# Editing a nanobody against a Paenibacillus peptidase S24-like protein

The target was a peptidase S24-like protein from Paenibacillus: MGKFFYRVNDDGMSGDYIHDGDLVLISETQYVSPNEISAIASDLDISRILLRRVTTDGSVYILVPSNPEYELESREEILVVGKVIKKVI

The starting nanobody, numbered sequentially along its chain, was: QVQLVESGGGLVQAGGSLRLSCGASGTIVSNYIMGWYRQASGKQRELVASILLQGTTNYADSVKGRFTISRDNAKNTVYLQMNSLKPEDTAVYYCKALRYGLISDEEYWGQGTQVTVSS

A model of the two together, with the target as the first chain:
Amino acid sequence: MGKFFYRVNDDGMSGDYIHDGDLVLISETQYVSPNEISAIASDLDISRILLRRVTTDGSVYILVPSNPEYELESREEILVVGKVIKKVI
Amino acid sequence: QVQLVESGGGLVQAGGSLRLSCGASGTIVSNYIMGWYRQASGKQRELVASILLQGTTNYADSVKGRFTISRDNAKNTVYLQMNSLKPEDTAVYYCKALRYGLISDEEYWGQGTQVTVSS
């Protein structure tokens, strides 16, 4: 089915009511959309996923948290494994 | 018990090809996100290629266009076809199976297979 549960491991999307320890449902995709919360894998390991919105300035990807205590990150490359489609618990 | 066994490693001249195999027992590879990783001496283990549940593939930039990950469900095996090999591809290559769960994740690693590319 191309969907999987993921246990969130930070508070970066707490502005969207997604907190560390919450369970989300992720739909597999390699694409980003500005209104969606993307699941970004580490280039070192696909088991380490970060949930962020993603935008670009034309040269780099900008990973945007909804928690103001988290900083924006910029990256030249990202590995997108999916998008959040709902919070489960 | 789930076991992953890599094979197909060896010594090859630069420009050559190898095909790595990751055979699974105790599970079905199509139920897992599968990945190939490598670790060169003195470096961190890095993701080389992955294949998702729907068959979407991803590659490290350093291997794009040269390596291909594939899955053969009938043989319960995942492959890494490595073409145009370079000395920089020298590493121990590991297969990984990952499935996210409601309570805990499932993660299995193979023992690794050495690939050595001579100049």

All structures and binding outcomes here were computed rather than measured.

## Variant 1: Y100L

The binder's Y100, in CDR3, lay against target F4, Y6 and I49 and hydrogen-bonded to the backbone of I46. The predicted binding call for Y100L was a loss. The complex could not be modelled reliably, but leucine may have been too small to cover this partly aromatic patch.

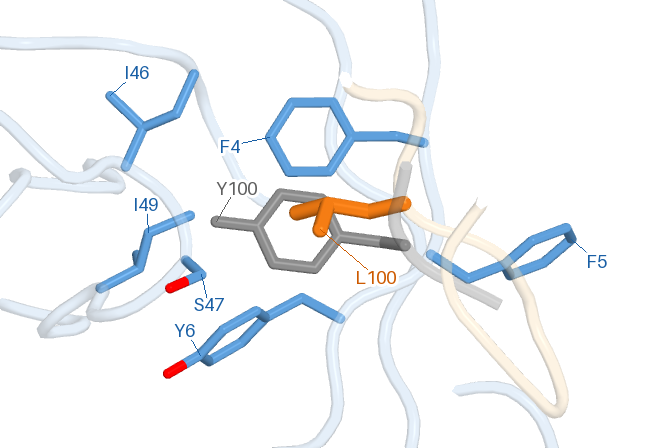
Y100L, with the old side chain gray, the new one orange, and target residues including F4, Y6 and I49 blue. Each close-up shows one of several predicted models, with close polar atoms joined by dashes; a bond that most other predictions lack is treated as absent in the text.

## Variant 2: L53W/N58L/Y100F

These edits combined position 100 with two CDR2 residues: L53, which touched target E28 and made a backbone hydrogen bond to it, and N58, which rested on target L79. Predicted binding deteriorated versus the incumbent, still the starting design. No dependable pose emerged, and no single edit could be blamed.

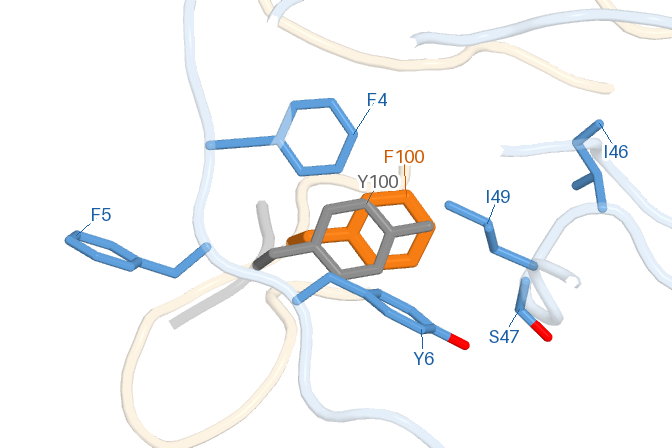
Y100F beside target F4, Y6 and I49.

## Variant 3: L53W

Here only the leucine against target E28 changed. L53W was predicted to be a poorer binder than the incumbent. Its placement was uncertain; perhaps the bulky indole did not fit with the rest of the binder unchanged.

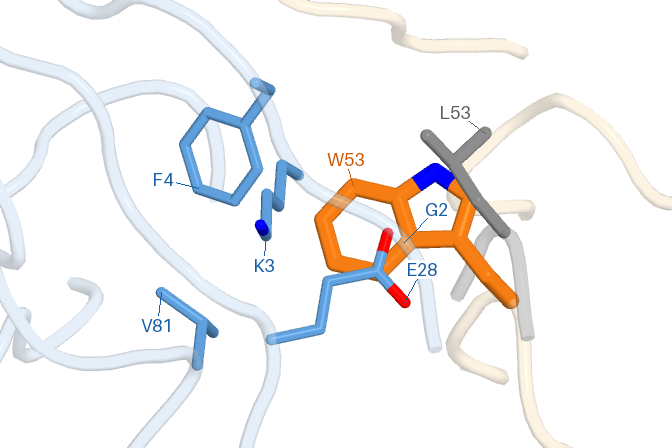
L53W near target F4, E28 and V81.

## Variant 4: Q54W/L98V/Y100F

The binder's Q54 touched target G2 and made a backbone hydrogen bond to E28, while its L98 lay on target I46 and S47. Both were edited along with Y100, and modelled binding dropped. There was no trustworthy structure to explain why.

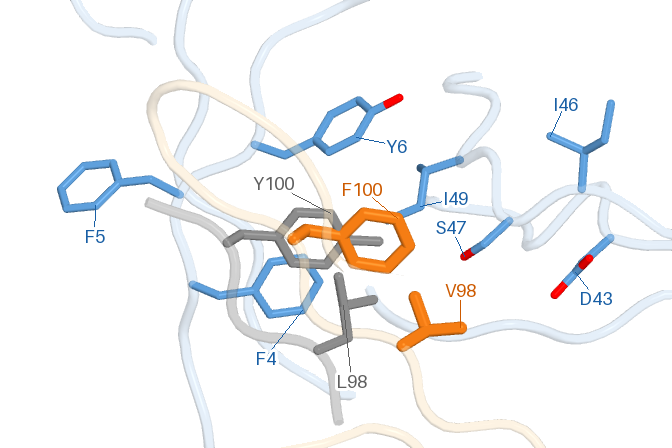
Y100F and L98V near target F4, Y6, I46 and S47.

## Variant 5: L52G/L98E/Y100R

This variant removed the binder's L52 side chain from target E28 and put charges at positions 98 and 100. The computed effect on binding was unfavorable. The pose was unresolved, though burying charges against target I46, F4 and I49 would plausibly have been costly.

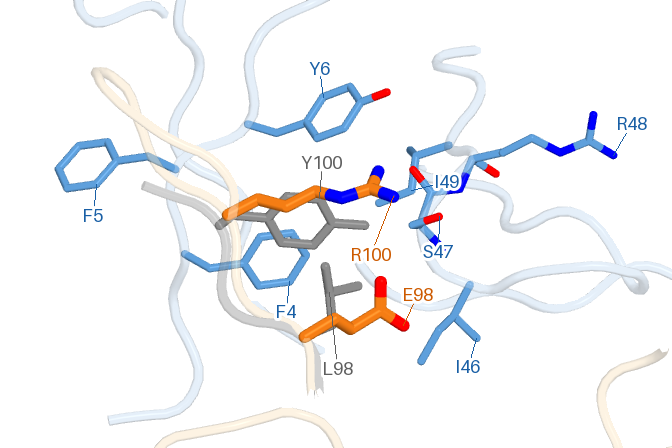
Y100R and L98E, laid onto the earlier design's pose, with target F4, I46 and I49.

## Variant 6: I33P/Q54Y/L102P

Besides Q54, these edits replaced I33 in CDR1, which touched target I46, and L102 in CDR3, which touched target F5 and made a backbone hydrogen bond to R7. The prediction was a loss, with no reliable pose. Proline restricts the backbone and lacks an amide hydrogen, so either loop might have been distorted.

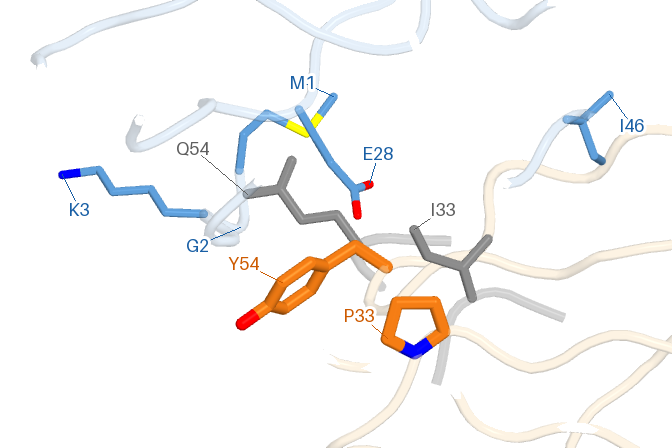
Q54Y and I33P with target G2, E28 and I46.

## Variant 7: T56P

The binder's T56 sat against target Q30. With proline there, predicted binding deteriorated. The model could not place the binder with confidence, possibly because proline disturbed the shape of CDR2.

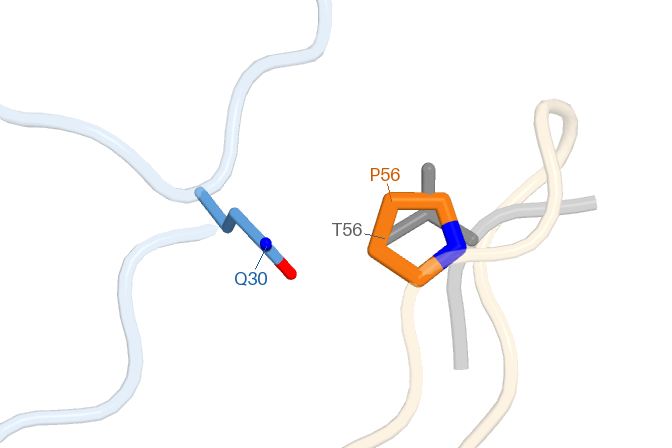
T56P beside target Q30.

## Variant 8: N58L/Y100F/E107D

The edits at N58, on target L79, and Y100, on the aromatic patch, returned with one at E107, whose negative charge lay near target D45. This was predicted to be a better binder, and it became the incumbent.

F100 covered target F4, Y6, S47 and I49 without the tyrosine's hydrogen bond, L58 only grazed target I46, V80 and V81, and D107 made no persistent contact. Elsewhere, binder L47 and S50 lost their packing against target I46, and binder K96 its hydrogen bond to target S47. The shorter acid may have eased repulsion from D45, but its contribution was not isolated.

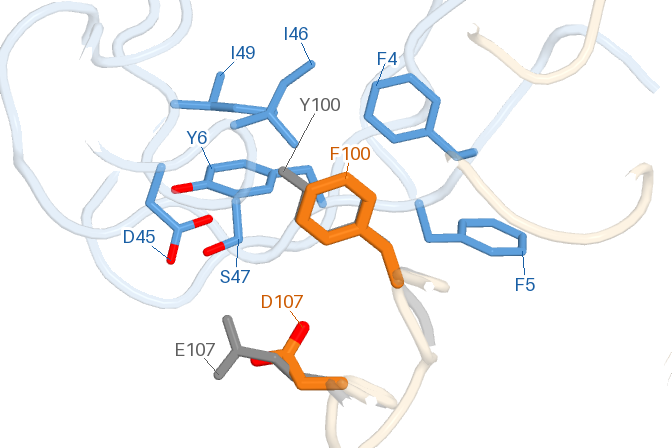
Y100F and E107D with target F4, Y6, D45 and I49.

## Variant 9: V29I/Q54F/F100Y

In the new incumbent, V29 had no lasting target contact, Q54 still met target G2 and E28, and F100 occupied the aromatic patch. With all three edited, modelled binding dropped. Without a credible pose, the contacts offered no explanation.

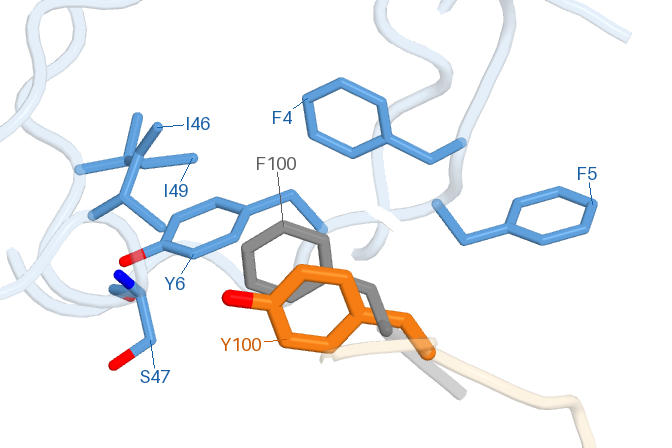
F100Y, laid onto the earlier design's pose, with target F4, Y6 and I49.

## Variant 10: L53Q/T56I/L98N

The binder's L53, T56 and L98 touched target E28, Q30 and the I46–S47 pair, respectively. The computed effect of replacing them was strongly unfavorable. No binding mode was clear, but a polar asparagine may have been a poor partner for target I46.

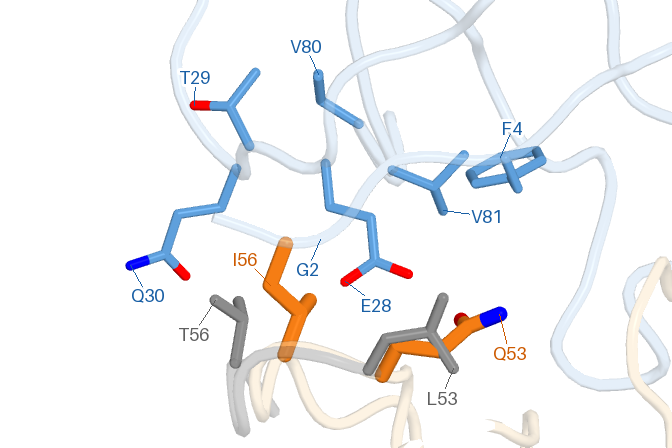
L53Q and T56I near target E28, Q30 and V81.

## Variant 11: L53V

This edit shortened the binder's leucine beside target E28. The predicted call was a large loss, and the pose became uncertain. Valine branches close to the backbone, and may have both reached less far and strained the backbone hydrogen bond to E28.

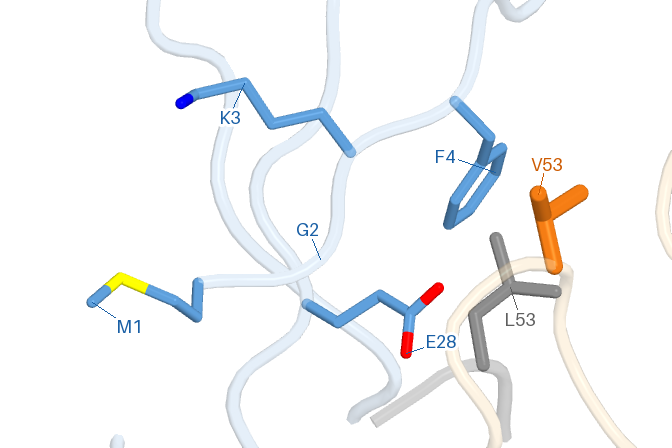
L53V near target G2, F4 and E28.

## Variant 12: Q54W

Tryptophan alone replaced the binder's glutamine at target G2 and E28. Predicted binding deteriorated sharply versus the incumbent. No convincing complex formed, suggesting that the existing arrangement could not accommodate the large ring.

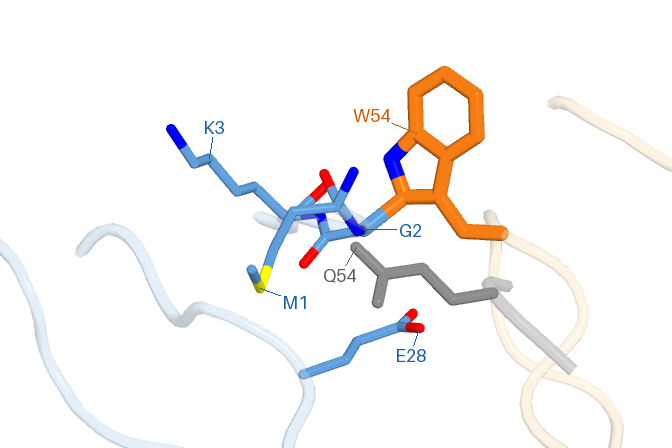
Q54W near target G2, K3 and E28.

## Variant 13: L53W/Q54W/L98V

The binder's L53 and Q54, both at target E28, became tryptophans, while its L98, on target I46 and S47, became valine. The result was predicted to be a far better binder and became the incumbent.

The pose shifted. W53 lay against target E28 and V81, W54 spread over E28, T29 and Q30, and V98 kept the leucine's partners. In the framework, Y37 gained packing against target I46, and L47 traded its backbone hydrogen bond with target D43 for packing against D43 and L44. Binder L52 left target E28, and binder T56 left Q30.

Each tryptophan had lost on its own, and Q54W with L98V had lost in variant 4, on the starting background. The edits therefore probably cooperated, with the new pose giving both rings a surface to cover. The valine's share remained unknown.

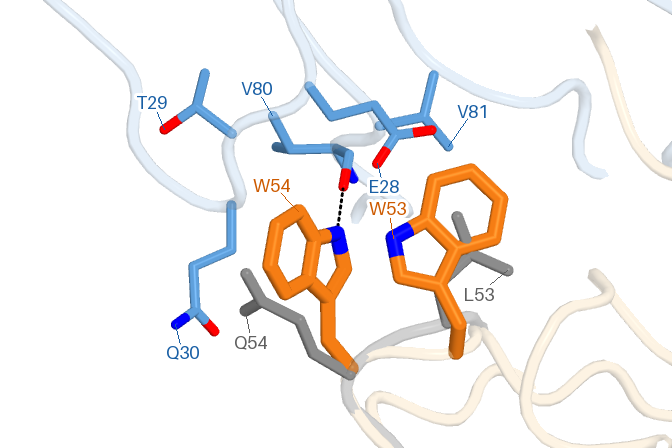
Q54W and L53W, with the old binder laid onto the new pose, beside target E28, T29, Q30 and V81.

## Variant 14: G35L/L52A/T57Y

The binder's L52 now rested on target L79 and V81, while its G35 brushed target I46 and its T57 brushed E77 and L79. With these edits, modelled binding dropped steeply. The geometry was unreliable, though a leucine in place of glycine could have crowded target I46.

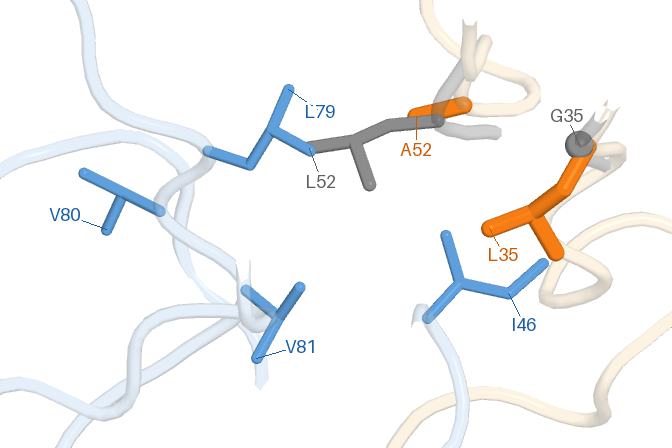
L52A and G35L, laid onto the earlier design's pose, with target I46, L79 and V81.

## Variant 15: L52G

This edit alone stripped away the binder side chain lying on target L79 and V81. Its computed effect on binding was favorable, and it was carried forward.

G52 only skimmed target L79, and binder L58 lost a contact with target D43, so the contacts did not explain the gain. Glycine may have given CDR2 room or flexibility to seat the tryptophans. In hindsight, losing the leucine was unlikely to be the main problem in variant 14.

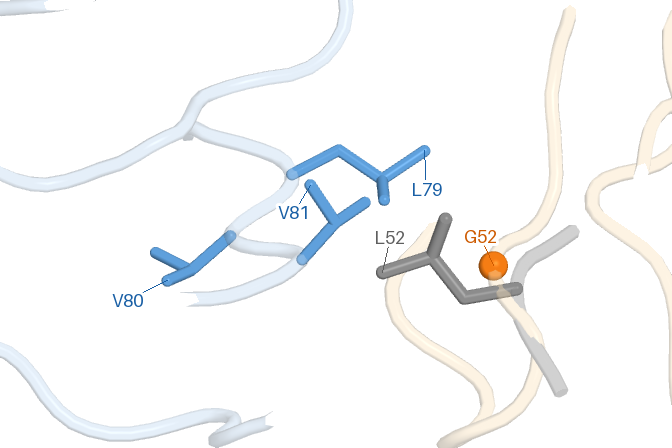
L52G beside target L79, V80 and V81.

## Variant 16: S104R

The binder's S104, in CDR3, had no stable contact with the target. The predicted call for S104R was essentially no change, and the incumbent stayed. Arginine found no partner either, presumably remaining in solvent.

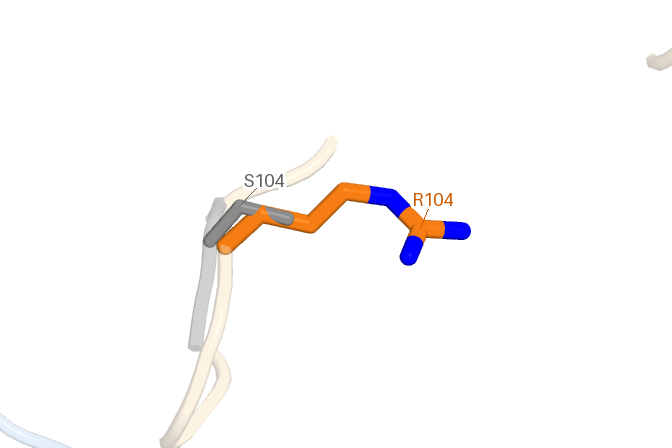
S104R, with no target residue close enough to be drawn.

## Variant 17: S50M/V98L/D105F

The binder's S50 lightly touched target I46 and L79, its V98 sat on I46 and S47, and its D105 grazed F5. After the edits, predicted binding deteriorated severely, leaving no dependable pose. Methionine may have overfilled the space beside target I46, although the other edits could also have been responsible.

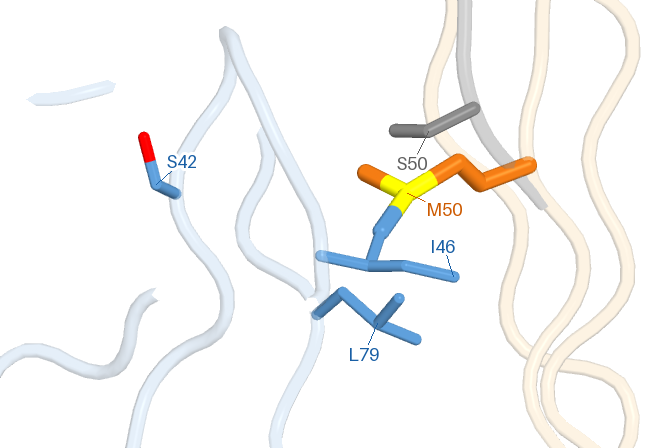
S50M near target S42, I46 and L79.

## Variant 18: W54Y/L58N/L102P

In the incumbent, W54 covered target E28, T29, Q30 and V81, L58 lay along target E77, I78 and L79, and L102 along target K3, F4 and F5. The variant was predicted to be a far poorer binder.

Y54 kept only T29 and Q30, N58 merely brushed target D43 and E77, and P102 scarcely reached the leucine's partners. Packing thinned at every edited site, which probably explained the loss without singling out one edit.

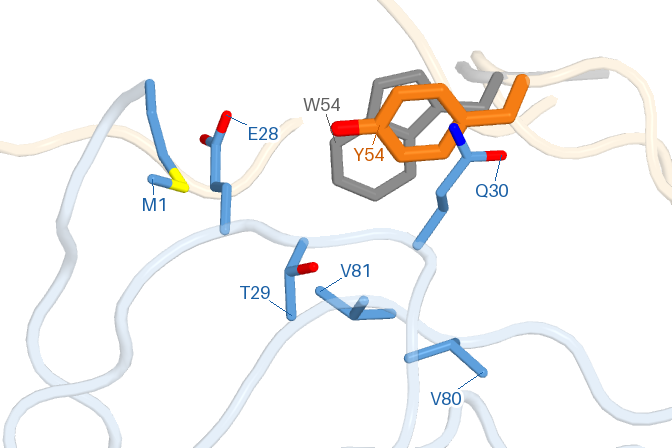
W54Y beside target E28, T29, Q30 and V81.

## What the target wants from a binder

The best design was variant 15, carrying L52G/L53W/Q54W/N58L/L98V/Y100F/E107D. Its interface was confidently modelled, and it was predicted to bind far better than the start.

Its sequence was: QVQLVESGGGLVQAGGSLRLSCGASGTIVSNYIMGWYRQASGKQRELVASIGWWGTTLYADSVKGRFTISRDNAKNTVYLQMNSLKPEDTAVYYCKAVRFGLISDEDYWGQGTQVTVSS

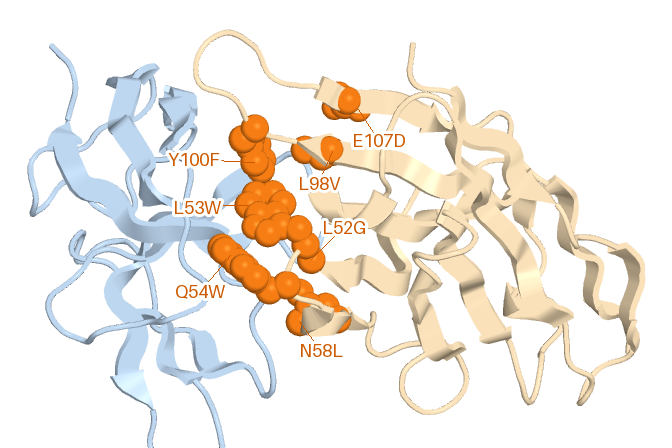
The final complex, with the target pale blue, the binder pale orange, and side chains that differ from the start as orange spheres.

The predictions favored enclosing target I46 with binder I33, Y37, L47, K96 and V98. Polar partners complemented that packing: Y37 hydrogen-bonded to target D45 and the I46 backbone, while K96 formed a salt bridge with target D45 and a hydrogen bond to S47. Y37, L47 and K96 were never edited, so their importance was inferred from structure alone.

Around this center, the predictions favored paired tryptophans at binder positions 53 and 54 over target E28–Q30 and V81, together with valine at 98 and glycine at 52. They also favored an aromatic ring at 100 against target F4, Y6 and I49, and leucines at 58 and 102 along target E77–L79 and K3–F5, respectively.

They disfavored either tryptophan alone and variants with prolines in the contacting loops. Charged or polar residues at 98, arginine at 100, bulk at 35 or 50, and an acid reaching toward target D45 also looked worth avoiding, though that evidence came only from combined edits.